Sequence changes in a minibinder against a halobacterial phosphatase family protein

A phenylalanine on a short helical stretch was the most distinctive residue of the site studied here, on a low molecular weight phosphatase family protein from Halobacteria. The binder was a helical minibinder of 82 residues. Every structure and binding effect described below was predicted by computation, not measured.

Target sequence: MLLIIDRLLGRSESASESEAQPIRMAFMCVQNAGRSQIATAFAECERERRDLTERIEILTGGTQPADHVHEVVVEAMAEEEFDLSGRTPKYVDLEELKTCDYLVTMGCSIAEFNPTSFGVESREWALPNPEGEDIETVRGIRQDIEGRVRSLFDEIEGTNRSESEGEHGVVPEQ

Starting binder sequence: NKLEEYKKELEKVLEKFLEKLVYNKEGLEAAQRKYKKIYAGKDEKKYEEKLEEAREIFLKNNLEAIKEFIKDLAKWLKKVAQ

In the starting model, the binder's first helix lay across this phenylalanine, target Phe118, and continued past target Gly119 and Asp101. Earlier turns of that helix met the target's N-terminal segment, while the second helix touched target Thr116 and Ser117. Each mutant was built on the running best, initially the starting design, and compared with it.

The first mutant, Y39L, replaced a tyrosine late in the binder's first helix that rested against target Thr159. In this variant, the predicted interaction with the target was greatly weakened. No reliable bound arrangement emerged, and the change was dropped. Leucine is hydrophobic but lacks the reach, ring and hydroxyl of tyrosine, any of which may have mattered.

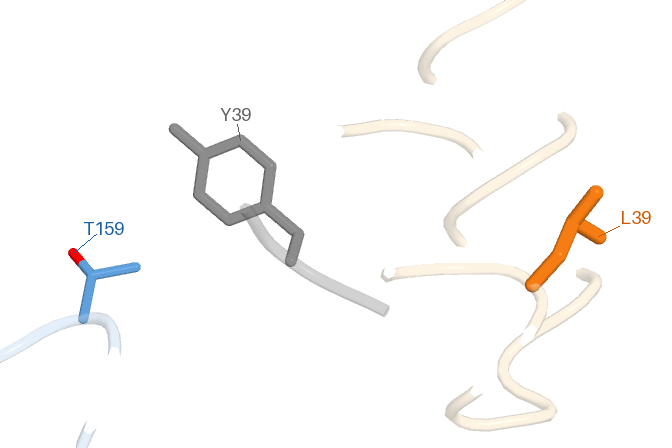
Y39L is overlaid on the earlier design's pose near target Thr159, with the old side chain gray, the new one orange and target residues blue. Only one of the repeated predictions is pictured each time, with dashes for its possible hydrogen bonds; the text goes by what most predictions agree on, which may be fewer bonds.

E26R reversed the charge of a first-helix glutamate that formed a salt bridge with target Arg7. Carrying E26R, the binder was predicted to bind far worse than the running best. The mutant could not be placed with confidence and was discarded. Repulsion from the nearby target Arg7 and Lys98 was a plausible cause.

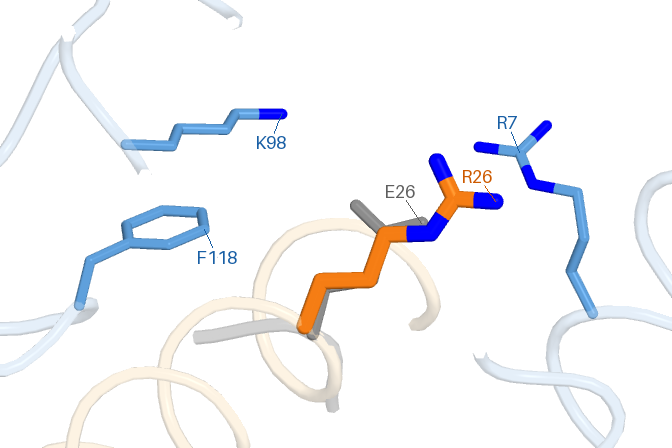
E26R is overlaid on the earlier pose beside target Arg7, Lys98 and Phe118.

G27F put an aromatic ring on the next binder position, where glycine only grazed target Ser117 and Phe118. In silico, the variant's affinity declined steeply relative to the running best. No dependable complex was obtained, and glycine stayed. The helix probably approached the target too closely here to admit a ring.

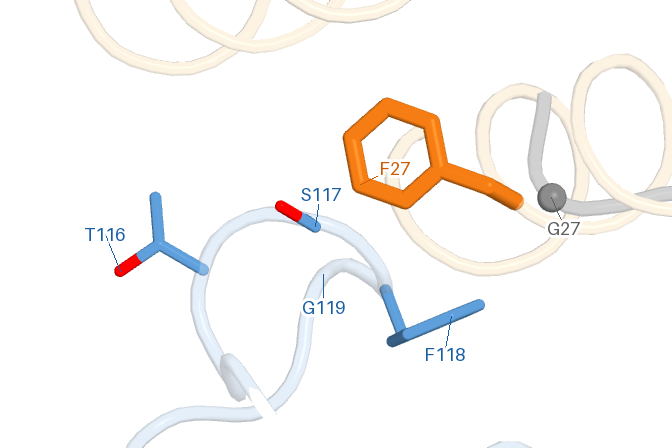
G27F is shown with target Thr116, Ser117, Phe118 and Gly119.

K25T shortened a first-helix lysine that lay against target Leu8 and hydrogen-bonded to the backbone of target Arg7 and Leu8. Relative to the running best, K25T strengthened the modelled association, and it was carried forward. Thr25 made no persistent contact, and binder Glu15, Leu21 and Glu26 lost their respective contacts with target Ile4, Leu8 and Arg7. Binder Glu26 now met target Phe118, though close to the like-charged target Glu95, and binder Lys50 formed a salt bridge with target Glu121. Loosening the hold on the N-terminal segment may have let the binder settle better around the phenylalanine.

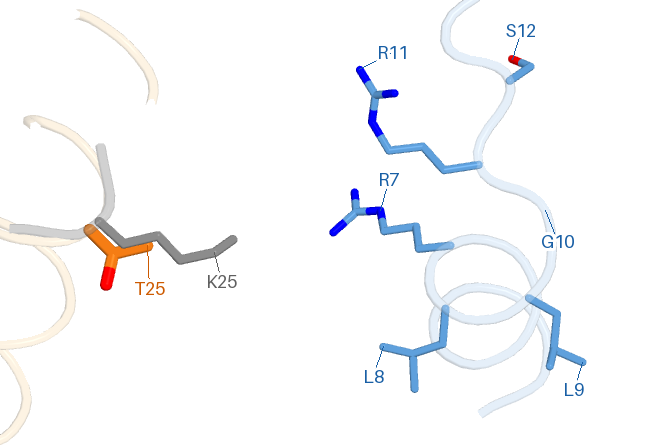
K25T is shown beside the target segment from Arg7 to Ser12.

K37I+I57L altered both binder helices. Lys37 had touched target Gln21, hydrogen-bonded to the backbone of target Pro22 and formed a salt bridge with target Asp101, while Ile57 had leaned on target Thr116 and Ser117. The prediction was that the pair weakened binding severely. It gave no trustworthy pose and was not kept. Isoleucine could supply neither polar interaction of the lysine, a likely cost, but the effects of the two changes were not separated.

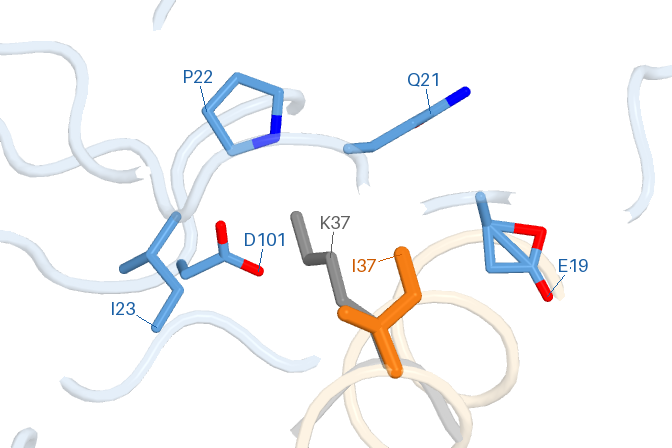
K37I is overlaid on the earlier pose near target Gln21, Pro22 and Asp101.

K34L replaced a first-helix lysine that hydrogen-bonded to the backbone of target Lys98, Cys100 and Phe118 and touched target Thr99 and Gly119. The computed consequence was much weaker binding, so the K25T design remained the running best. No convincing placement was found. In this background, the binder apparently could not spare those hydrogen bonds, which a leucine side chain cannot make.

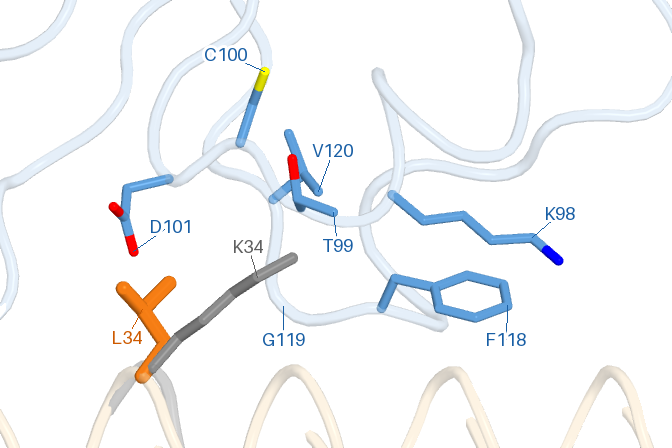
K34L is overlaid on the earlier pose among target Lys98, Cys100, Phe118 and Gly119.

E26F removed a binder glutamate that by now contacted target Phe118, formed a salt bridge with target Lys98 and sat near target Glu95. In this variant, the modelled interaction was weakened, and the change was set aside. Phe26 lay against target Arg7 instead, while binder Lys34 gained packing with target Cys100 and binder Tyr39 a hydrogen bond to target Glu121. Losing the salt bridge probably outweighed any relief from repulsion, consistent with arginine also faring poorly here.

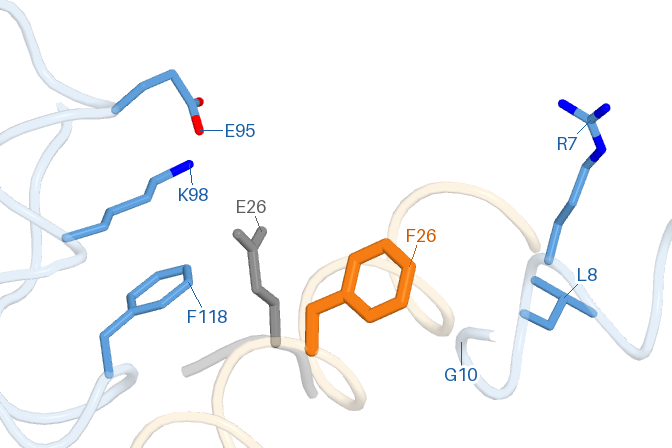
E26F is shown with target Arg7, Glu95, Lys98 and Phe118.

G27M placed a flexible side chain where the binder's glycine made only glancing contact with target Ser117 and Phe118. Carrying G27M, the binder was expected to bind far worse than the running best. Its position on the target was uncertain, and glycine was retained. That methionine fared like phenylalanine suggested a shortage of space that flexibility could not overcome.

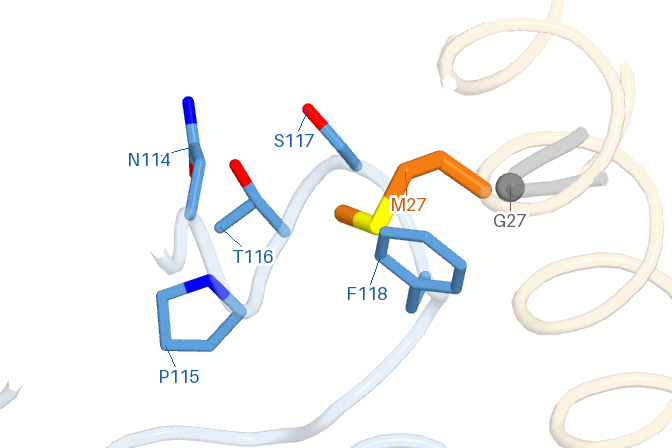
G27M is overlaid on the earlier pose along target Asn114 to Phe118.

I38R introduced a positive charge late in the first helix, where isoleucine had rested against target Asp101. In silico, the variant's affinity improved over the running best, and K25T+I38R took its place. Arg38 lay against target Tyr102 and formed a salt bridge with target Glu121, which lost its pairing with binder Lys50. A long cationic side chain probably suited this acidic and aromatic patch better than a branched hydrocarbon did.

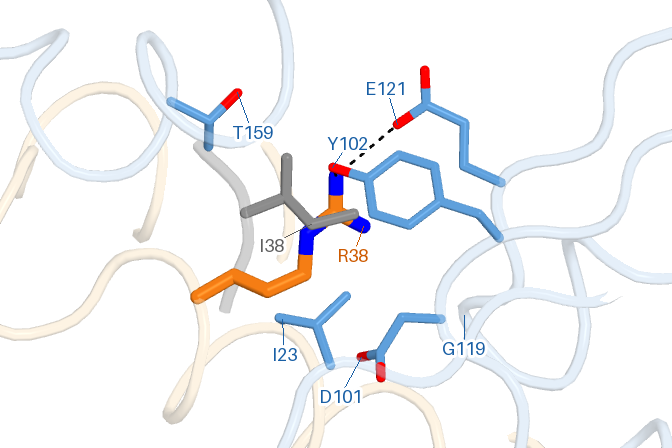
I38R is shown with target Ile23, Asp101, Tyr102 and Glu121.

T25K+K34L restored lysine at binder position 25, where threonine now touched target Arg7, and removed the lysine bonded to the backbone of target Lys98, Cys100 and Phe118. Relative to the running best, the pair greatly weakened the predicted association and was rejected. Leu34 contacted target Cys100 and Gly119 without those hydrogen bonds. Lys25 again bonded to the backbone of target Leu8, and binder Leu14, Glu15 and Leu21 engaged the N-terminal segment, while binder Ile57 lost target Ser117. The binder may have been drawn back toward its starting arrangement.

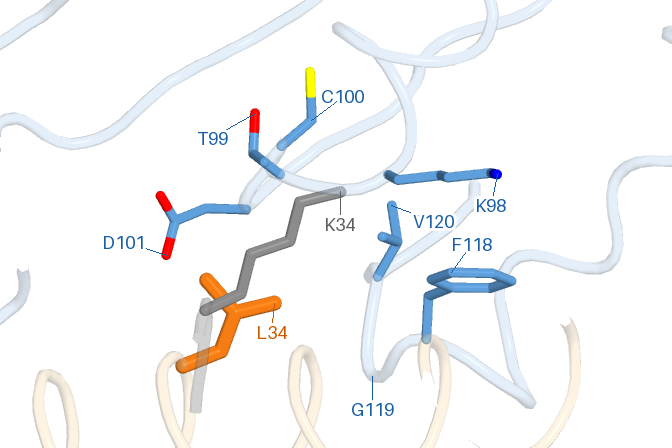
K34L, from the T25K+K34L mutant, is shown with target Lys98, Cys100, Phe118 and Gly119.

K34L was then made alone on K25T+I38R, removing the same backbone-bonding lysine. The calculation indicated weaker binding, and the running best was unchanged. Leu34 touched only target Gly119, and binder Ile57 again lost target Ser117. However, binder Ala31 gained a backbone-to-backbone hydrogen bond with target Phe118, and binder Tyr23 bonded to the backbone of target Asn114. The milder penalty suggested that Arg38 made the lysine easier to lose, and that T25K had added to the preceding mutant's decline.

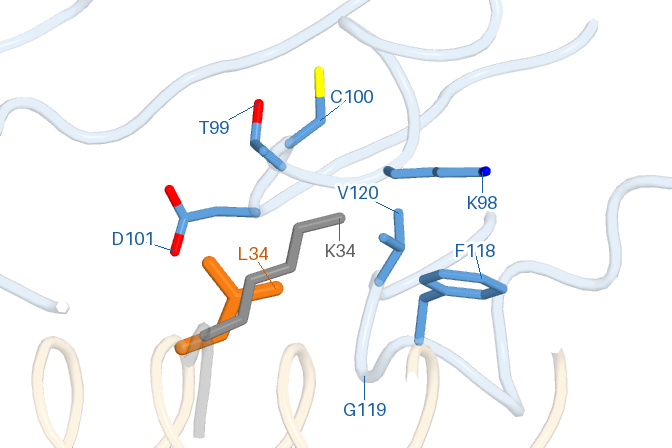
K34L is shown beside target Lys98 to Asp101 and Phe118 to Val120.

A30S added a hydroxyl to a first-helix alanine that sat against target Phe118. The predicted consequence was roughly preserved binding, and the change was not adopted. Ser30 kept that contact and hydrogen-bonded to the backbone of the same residue, while binder Leu18 and Lys42 reached target Met1 and Glu163, respectively. The new bond may only have repaid the cost of taking a hydroxyl out of water.

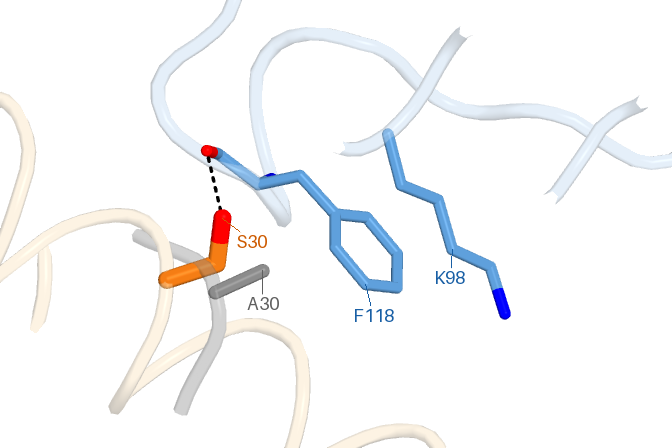
A30S is shown with target Lys98 and Phe118.

A30S+K34L changed two binder residues one helical turn apart, the alanine against target Phe118 and the lysine bonded to the backbone of target Lys98, Cys100 and Phe118. In this variant, the predicted interaction was strengthened, and it became the running best. Ser30 and the backbone of binder Ala31 both hydrogen-bonded to the backbone of target Phe118, Leu34 rested on target Gly119, and binder Arg38 gained contact with target Asp101. Neither change had helped alone, so the gain belonged to the combination. Serine may have supplied a polar partner that was redundant beside lysine but useful once leucine replaced it.

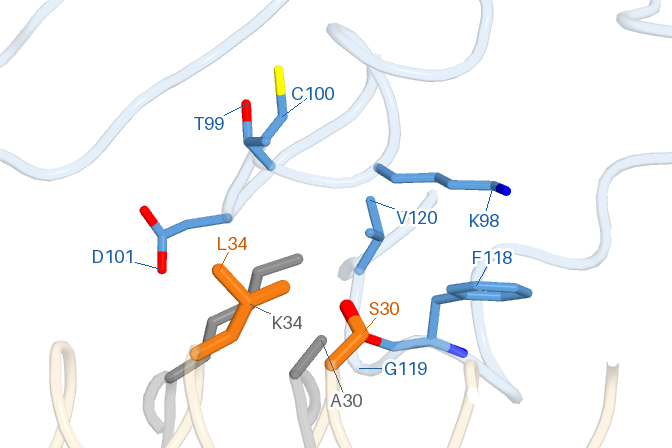
A30S+K34L is shown with target Lys98, Cys100, Asp101, Phe118 and Gly119.

G27W substituted the largest side chain for the binder glycine that lightly brushed target Ser117 and Phe118. Carrying G27W, the binder was computed to bind far worse than the running best. No credible pose resulted, and the change was dropped. As with phenylalanine and methionine, crowding was the likely cause, although small replacements were not tested.

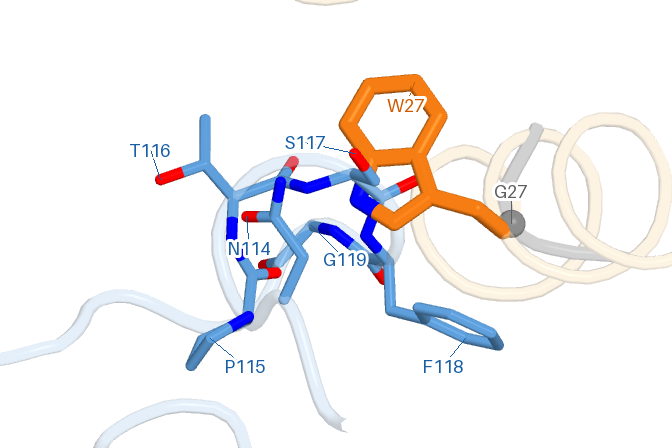
G27W is overlaid on the earlier pose along target Asn114 to Gly119.

Y23D+Y39Q replaced two first-helix tyrosines, Tyr23 against target Phe118 and Tyr39 against target Thr159. In silico, the variant's affinity fell far below that of the running best. It could not be positioned reliably and was discarded. Loss of aromatic packing was a reasonable explanation and agreed with Y39L, but the share of each change remained unknown.

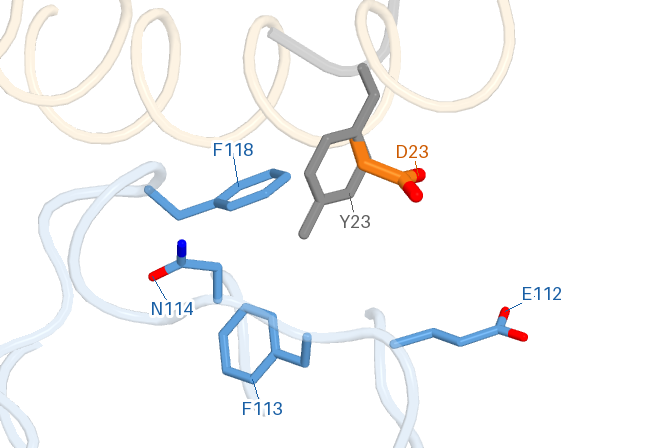
Y23D is overlaid on the earlier pose near target Glu112, Phe113, Asn114 and Phe118.

The best design overall was K25T+A30S+K34L+I38R. It was predicted to bind far better than the starting design, with a confidently modelled interface.

Final binder sequence: NKLEEYKKELEKVLEKFLEKLVYNTEGLESAQRLYKKRYAGKDEKKYEEKLEEAREIFLKNNLEAIKEFIKDLAKWLKKVAQ

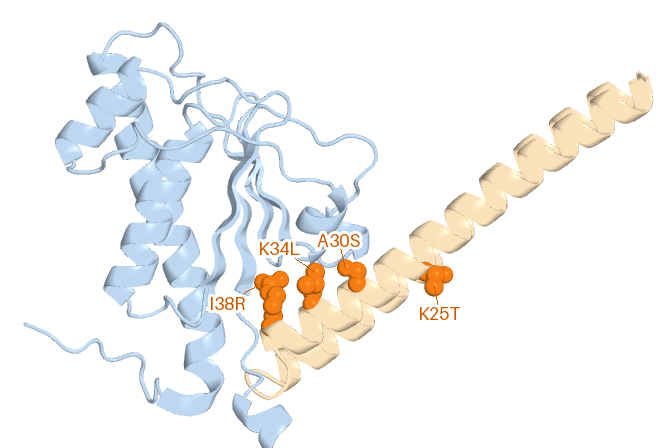
The whole final complex is shown with the target pale blue, the binder pale orange and the side chains that differ from the start as orange spheres.

Taken together, the predictions favored a helix held close against target Phe118 and Gly119. On the binder, this meant aromatic Tyr23 against the phenylalanine, glycine at position 27, and hydrogen bonds from Ser30 and the Ala31 backbone to the target backbone. Binder Leu34 and Tyr35 covered target Gly119, but leucine was favored only together with Ser30. With alanine at position 30, lysine served better at position 34.

The neighboring acidic patch favored long cationic side chains. Binder Lys37 paired with target Asp101, while binder Arg38 finally lay against target Ile23, Asp101 and Tyr102 and hydrogen-bonded to that tyrosine. Binder Tyr39 on target Thr159, binder Lys42 on target Glu163, and binder Ile57 and Asn61 at target Ser117 completed the interface. The predictions disfavored bulk at binder position 27, arginine or phenylalanine in place of Glu26, the tested replacements of Tyr39, and the K37I+I57L pair. They also preferred threonine at position 25 to a lysine that held the target's N-terminal segment.